We start with an antibody Fv whose heavy CDR3 loop lies along a strand of its target, while both antibody chains meet a neighbouring helical patch. The target is an SHSP domain-containing protein from Acidobacteriota, possibly a single domain of it.

The target sequence: MEQKKGTPASEAAASVERVTEPKATIKIEGQEFELDAALAQEDKTLKVVLQPHFASVENANITREVKEGKLTVTIVKRAQHKGAR

The starting design: VH: QVQLVQSGAEVKKPGASVKVSCRASGYIFKGFYMSWVRQAPGQGLEWMGWIRISNGETDYSQKLQGRVTMTTDTSTNTVYMELRTLQSDDTAVYYCARDYPIYYGSGRTLIIAVWGQGTTVTVSS VL: DVVMTQSPLSLPVTLGQPASISCRSSQSLLHSNGNNFLNWFQQGPGQSPRRLIYKASNRYSGVPDRFSGSGSGTDFTLKISRVEAEDVGVYYCMQNLHDPHTFGGGTKVEIK

Backbone model:
Amino acid sequence: MEQKKGTPASEAAASVERVTEPKATIKIEGQEFELDAALAQEDKTLKVVLQPHFASVENANITREVKEGKLTVTIVKRAQHKGAR
Amino acid sequence: QVQLVQSGAEVKKPGASVKVSCRASGYIFKGFYMSWVRQAPGQGLEWMGWIRISNGETDYSQKLQGRVTMTTDTSTNTVYMELRTLQSDDTAVYYCARDYPIYYGSGRTLIIAVWGQGTTVTVSS
Amino acid sequence: DVVMTQSPLSLPVTLGQPASISCRSSQSLLHSNGNNFLNWFQQGPGQSPRRLIYKASNRYSGVPDRFSGSGSGTDFTLKISRVEAEDVGVYYCMQNLHDPHTFGGGTKVEIK
């Protein structure tokens, strides 16, 4: 009763999601730079950092990919108030 | 929003030390750096150094190396700057400023975002 | 250390008129990614500094559009299109490409 049967997908997701590198790549508004990974792992923190520079981040789509322990965050702005999903 | 609140004014004699506190109120403390900048009366701004809040890593200006120590207390969201062996030309307003690095390849920049209200330190005989 | 040189040191202006402040660095602030790591701050009388411009030409949120930055490499300019009373104070450029980051000596803007 302790372990779920959907283990293969969960284990793959867990191994891919582990962030071990100290820096994350940020892609926003055609620009690319790195931040400390601690600032990039949660949307709320990342928005506090980026909002003064990129107001579009407030309502953006934020996606994360981890490859070989390195976090990449891609931020794509969307129309304001368009996305009642 | 984020506010940086510094400790009150201090009057010191030459040879003494001063320890200025900077408490971050509001959201997010551990992911940021804190820079310290001072301004002597009638003078411009002088960068003193920074501390990486998550791990205590520091980088000090060469001018102040050996006399300055920056520390953190993450349980109180507070950063401390201690300047030792004070002389009269250390009389200044001392500012903390929340900061974070942006990296471009092997290079690094810091972006000063929010400033504290300043702490006046007067060194006089 | 990178030396930042501002001119003029004092800039008396008439309300409603433009102002222009120059900043020159001893080393290029142009990064290989095409960005210039030059910032502008304003310090009003008795106040702590506040940010105005990052990466030479980008205004922070809340900064009025009468402020504009330009320049590249070693030569940079801050312009105020029409000076208002609240714009008095000392303006500093600061480079944040090279360690340690360093400030210019300041330009005092005052109403004449």

All the structures and binding effects here are computer predictions, with nothing measured at the bench. Numbering runs sequentially along each chain. Binder residues are marked heavy or light, and the rest belong to the target.

On the strand, heavy Y103 pairs backbone to backbone with E34, and heavy I102 and Y104 rest on the target's F33. On the helical side, heavy Y100 hydrogen bonds to V49 and H53, while light Y54, light Y60 and light S61 gather around P52 and H53.

Round one makes three changes: heavy Y27F, heavy I28H and light Y60E. Heavy Y27 has no regular partner, heavy I28 rests on T45, and light Y60 covers P52 and H53. The variant underperforms the start in silico. The new side chains only graze the target, and light R51 loses its packing on P52. Thinner packing is the likely cost.

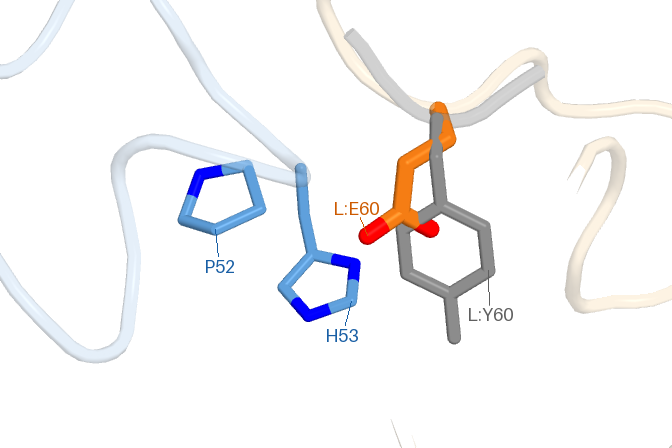
Light Y60E beside target P52 and H53, with the old side chain gray, the new one orange and the target's residues blue. Only one of the repeated predictions is pictured each time, with dashes for its possible hydrogen bonds; the text counts only contacts that most of the models share.

Round two tries heavy P101H, heavy Y103D and light Y54T. The proline skims the strand. Heavy Y103 lies against K23, E34 and L35 and hydrogen bonds to D36, while light Y54, a framework residue, bonds to the H53 backbone. Predicted affinity is much lower. The aspartate keeps the backbone pairing but puts a negative charge near E34, and the histidine and threonine make only faint contact. Repulsion and lost aromatic surface probably both contribute.

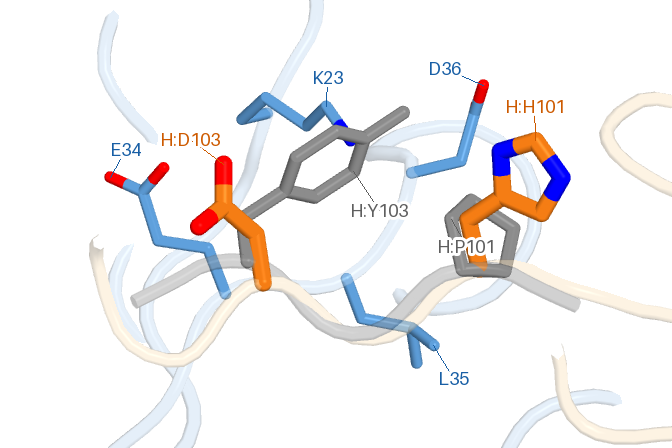
Heavy Y103D and P101H with target K23, E34, L35 and D36.

Next come heavy R52K and Y100G. The arginine, in CDR2, forms a salt bridge with D36, and the tyrosine links V49 and H53. The pair is predicted to weaken binding greatly. The variant cannot be placed reliably, so we have no new contacts to read. Glycine removes a whole side chain and may loosen the loop, but its effect cannot be separated from the lysine's.

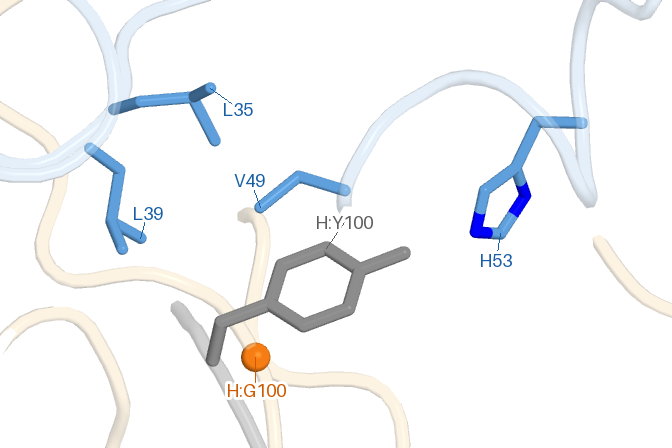
Heavy Y100G, laid onto the earlier design's pose, with target L35, L39, V49 and H53.

Round four changes consecutive CDR3 residues: heavy P101A, I102F and Y103F. The proline brushes the strand, the isoleucine packs only against F33, and the tyrosine spans K23, E34, L35 and D36. This design outperforms the start in silico and becomes the running best. Heavy F102 reaches F33, L35, L50 and H53, apparently filling a largely hydrophobic space between strand and helix. Heavy F103 gives up the D36 hydrogen bond but retains the packing and backbone pairing, and the alanine stays marginal. The wider reach of heavy F102 is a plausible explanation, though it is not tested alone.

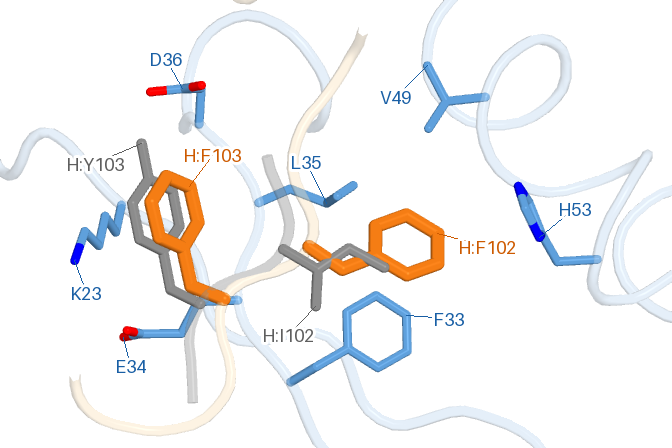
Heavy Y103F and I102F among target K23, F33, E34, L35, D36, V49 and H53.

On that background, round five adds heavy K30N and Y104W. The lysine just reaches A38, and the tyrosine sits on F33. Predicted affinity is lower. The asparagine grazes A38 and L39, and the tryptophan still sits on F33, gaining no partner for its bulk. These contacts do not explain the drop.

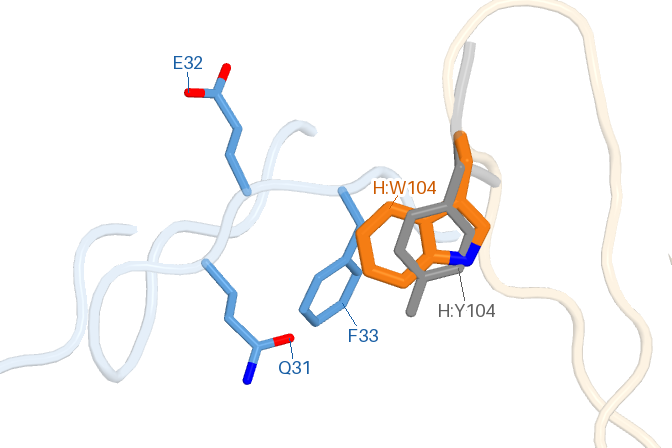
Heavy Y104W beside target Q31, E32 and F33.

Round six pairs heavy Y100I with heavy S106K. The tyrosine both packs against and hydrogen bonds to V49 and H53, while the serine has no lasting contact. Predicted binding is about level, and the running best stands. The isoleucine holds only V49, and the lysine finds no partner. This suggests that the tyrosine's hydrogen bonds can be dispensable.

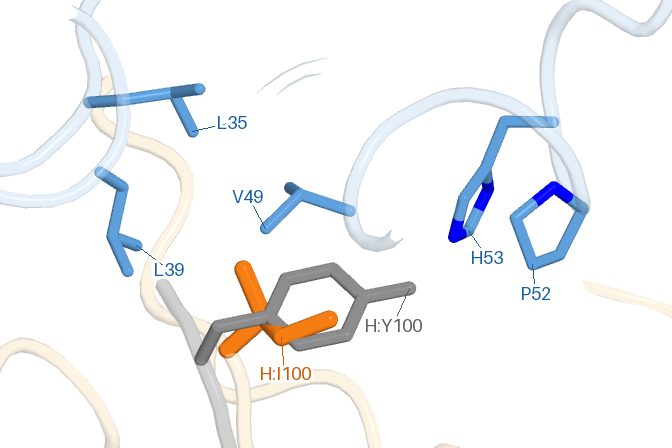
Heavy Y100I with target L35, L39, V49, P52 and H53.

Now consider heavy F103D with light H98Q. The phenylalanine lies across K23, E34 and L35, whereas the histidine is outside the interface. Together they are predicted to weaken binding. The glutamine stays out of contact. The aspartate keeps the backbone pairing and gains a salt bridge to K23, but it leaves L35 and again sits near the like charge of E34. A salt bridge seems poor compensation for the ring.

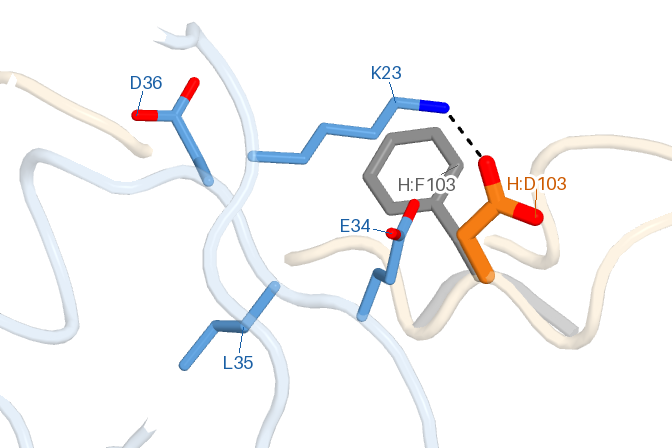
Heavy F103D with target K23, E34, L35 and D36.

Round eight takes us to light CDR2, with light R59L and Y60A. The arginine skims P52, and the tyrosine covers P52 and H53. In silico, the variant underperforms by a wide margin, and no dependable binding geometry emerges. Aromatic rings pack well against proline, so losing the tyrosine is a reasonable suspect.

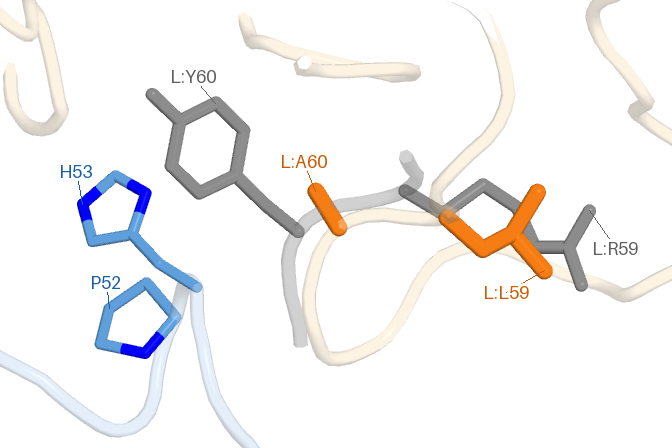
Light Y60A and R59L near target P52 and H53.

Round nine combines heavy S54T, Y104W and I111E. The serine has no stable contact, the tyrosine meets F33, and the isoleucine leans on H53. Predicted affinity comes out lower. The threonine brushes D36, and the other two keep their predecessors' partners, so the contacts offer little explanation. Partly burying a glutamate may be costly, and the tryptophan is shared with round five.

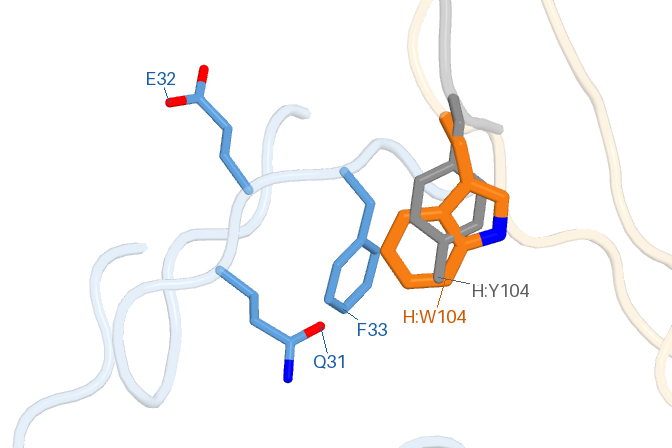
Heavy Y104W with target Q31, E32 and F33.

In round ten we have heavy F29L in CDR1 and heavy A113D in CDR3. Neither old residue consistently touches the target. The pair is predicted to strengthen binding, and both changes enter the running best. The new residues make no steady contact either. Elsewhere, heavy K30 settles onto A38, and heavy Y100 loses its bond to the V49 backbone. The effect may be indirect, through the way the loops sit.

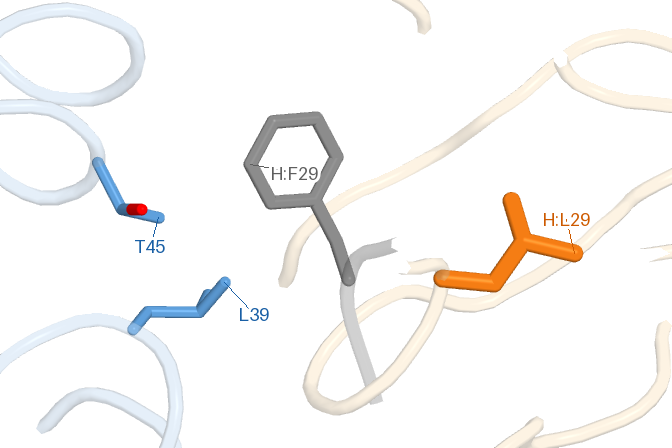
Heavy F29L with target L39 and T45.

Round eleven tries heavy K30Y and G31N. The lysine now rests on A38, and the glycine lightly meets D36, A38 and L39. Predicted affinity is far lower. Although the asparagine packs against L39 and heavy Y100 regains its V49 hydrogen bond, the new tyrosine has no steady partner. Losing A38 may matter, or the loop may need glycine's backbone freedom.

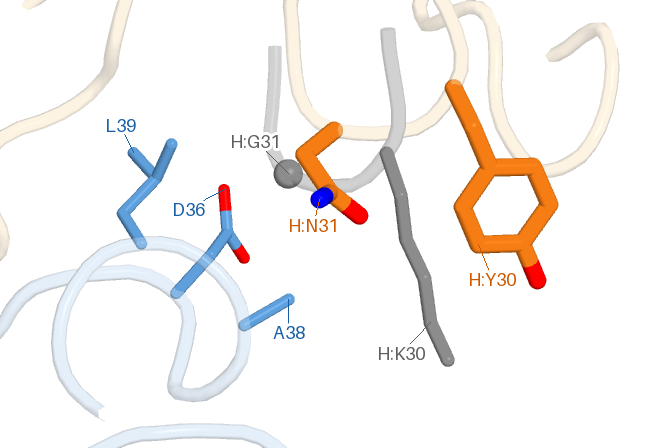
Heavy G31N and K30Y beside target D36, A38 and L39.

Round twelve brings heavy Y27W, heavy Y100D and light Y60R. Of these tyrosines, the first grazes V48, the second holds V49 and H53, and the third covers P52 and H53. The combination underperforms severely in silico. The aspartate still hydrogen bonds to H53 but loses the packing, the arginine scarcely reaches P52, and the tryptophan finds no partner. Heavy K30 also slips off A38. A polar link apparently cannot replace so much packing.

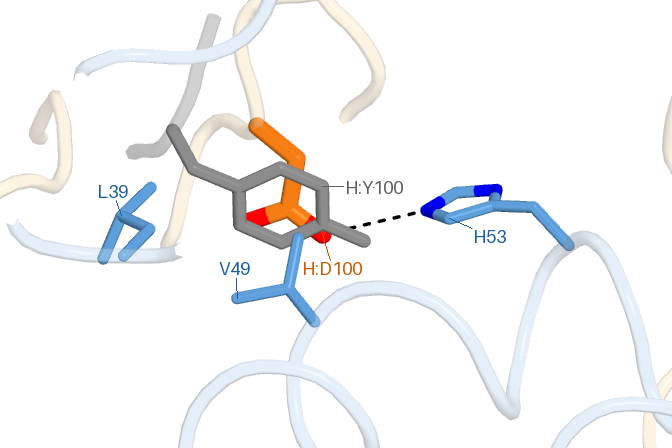
Heavy Y100D with target L39, V49 and H53.

Then come heavy R98K and Y100F. The arginine brushes V48, and the tyrosine packs against V49 and H53, hydrogen bonding to the latter. These changes are predicted to weaken binding sharply. The phenylalanine trades H53 for L39 while keeping V49, the lysine leaves V48, and heavy K30 loses its A38 packing. Since isoleucine is tolerated at heavy 100, the missing hydroxyl is an incomplete explanation. Perhaps the ring settles differently, or heavy R98 supports the base of the loop.

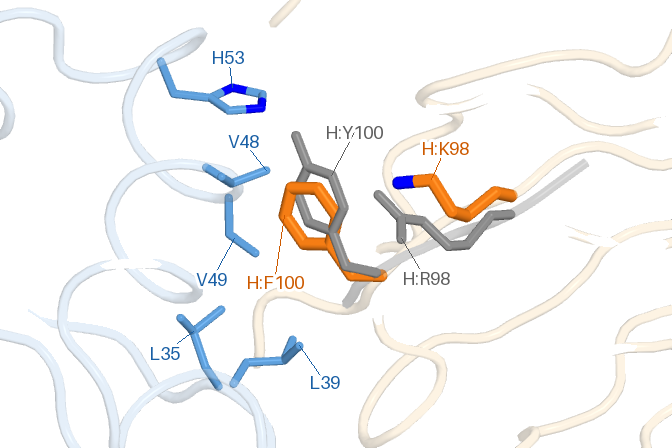
Heavy Y100F and R98K with target L35, L39, V48, V49 and H53.

Round fourteen combines heavy S54T, D99I and G107S. The serine now just touches D36, and the other two, in CDR3, have no regular contact. Predicted affinity is higher, so all three are carried into the running best. None of the new residues steadily touches the target, but heavy F102 adds V49 to its partners. A small rearrangement of CDR3 might seat that ring better, though we cannot say which change is responsible.

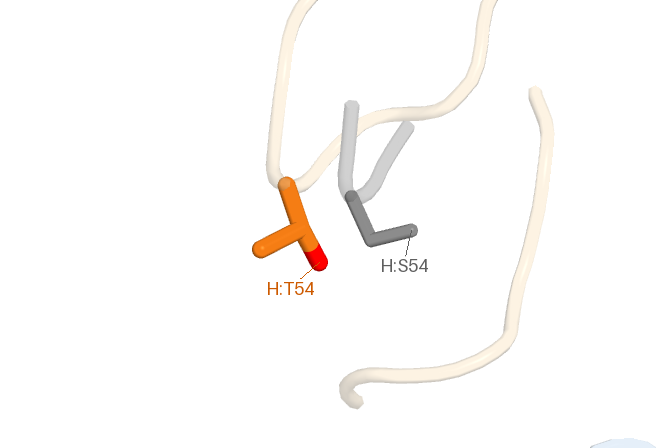
Heavy S54T, with the old binder laid onto the new pose and no target residue near enough to draw.

Round fifteen tries heavy F102Y, heavy F103S and light Y60G. Heavy F102 bridges strand and helix, heavy F103 lies along the strand, and light Y60 covers P52 and H53. The variant greatly underperforms in silico. The new tyrosine keeps only F33, the serine retains the backbone pairing but trades packing for a hydrogen bond to K23, and the glycine loses contact. Heavy Y100 and heavy I111 stop packing against H53, and light K55 loses a hydrogen bond to Q31. The added hydroxyl may suit the hydrophobic space poorly, but two other rings vanish at the same time.

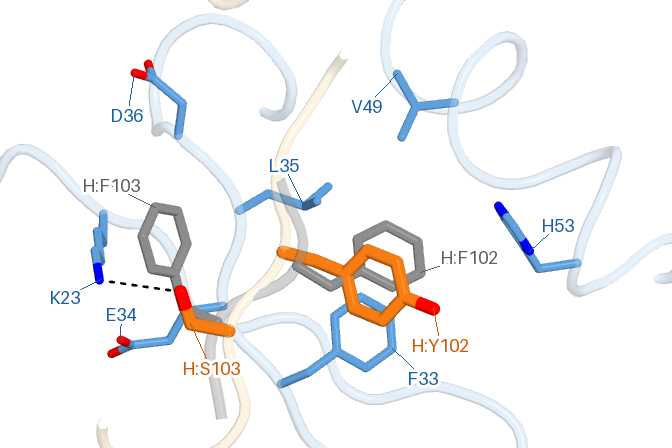
Heavy F102Y and F103S among target K23, F33, E34, L35, D36, V49 and H53.

Round sixteen makes heavy Y100R, heavy I111F and light Y54L. All three old residues touch H53, and heavy Y100 also meets V49. Predicted affinity hardly moves, and the changes are not kept. The arginine packs against V49 and hydrogen bonds to its backbone and to H53. The phenylalanine meets H53, and the leucine covers P52 and H53. Light K55 replaces light Y60 on H53, while light N35 takes over the Q31 bond. This patch seems to accept different side chains if it stays covered.

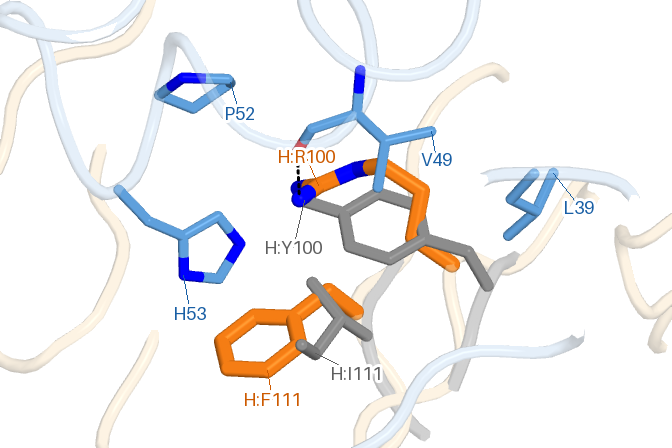
Heavy Y100R and I111F with target L39, V49, P52 and H53.

In round seventeen, the changes are heavy I111L and light S61G. The isoleucine leans on H53, and the serine makes a backbone hydrogen bond with P52. The variant roughly ties in silico, leaving the running best in place. The leucine only skims H53, and the glycine keeps the P52 bond, presumably because that bond needs no side chain.

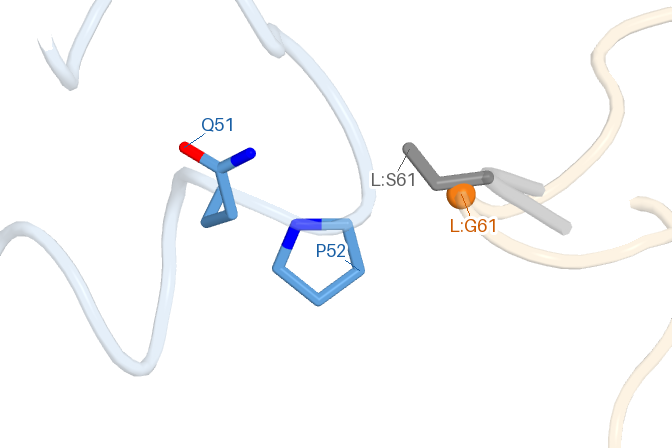
Light S61G beside target Q51 and P52.

Round eighteen combines heavy L29S, F102L and Y104V. The old leucine has no steady partner, the phenylalanine reaches F33, L35, V49, L50 and H53, and the tyrosine rests on F33. Binding is predicted to weaken a great deal. Heavy L102 holds only F33, the valine loses contact, and the serine grazes T45. Heavy Y100 shifts toward L39 and heavy F32 gains T45, but packing around H53 thins and light K55 lets go of Q31. The smaller side chains probably cannot tie strand and helix together.

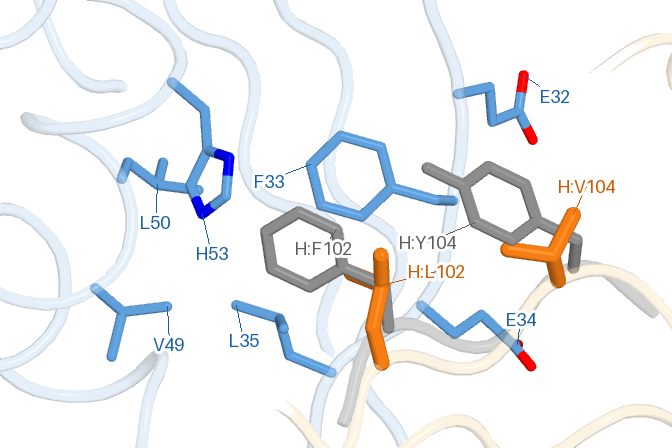
Heavy F102L and Y104V with target E32, F33, E34, L35, V49, L50 and H53.

The best design overall is therefore the one from round fourteen, with a confidently modelled interface and much higher predicted affinity than the start. It carries heavy F29L, S54T, D99I, P101A, I102F, Y103F, G107S and A113D, with the light chain unchanged.

Its sequence: VH: QVQLVQSGAEVKKPGASVKVSCRASGYILKGFYMSWVRQAPGQGLEWMGWIRITNGETDYSQKLQGRVTMTTDTSTNTVYMELRTLQSDDTAVYYCARIYAFFYGSSRTLIIDVWGQGTTVTVSS VL: DVVMTQSPLSLPVTLGQPASISCRSSQSLLHSNGNNFLNWFQQGPGQSPRRLIYKASNRYSGVPDRFSGSGSGTDFTLKISRVEAEDVGVYYCMQNLHDPHTFGGGTKVEIK

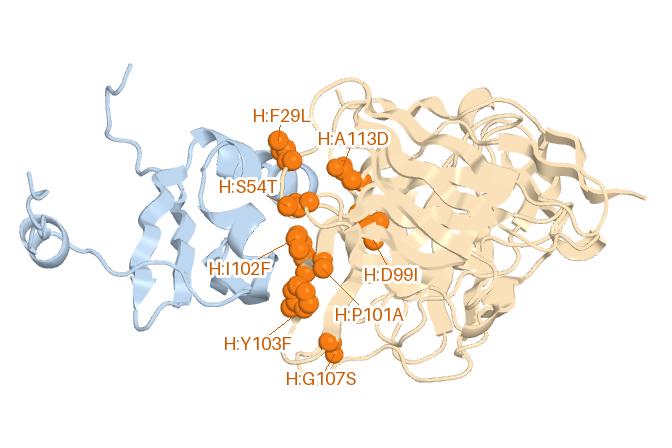
The whole final complex, with the target pale blue, the binder pale orange and the side chains that differ from the start as orange spheres.

So what does this target want? Bearing in mind that the changes come in groups, the predictions favor phenylalanine at heavy 102, reaching from F33 and L35 to V49, L50 and H53. They favor another ring at heavy 103, with its backbone paired to E34, and tyrosines at heavy 104 against F33 and at light 60 against P52 and H53. Around this core, heavy F32 covers L39 and V49, while heavy Y33 and light K55 hydrogen bond to D36 and Q31, respectively.

There is more latitude at heavy 100, heavy 111 and light 54, where some bulky replacements leave predicted binding level, and light 61 seems to need only its backbone. Loop positions outside the interface can also raise predicted affinity. The predictions argue against acidic residues at heavy 100, 103 and 111, against giving up the core rings, and against assuming that a similar side chain is a safe substitute. Above all, they favor broad aromatic packing that holds the strand and the helical patch at once.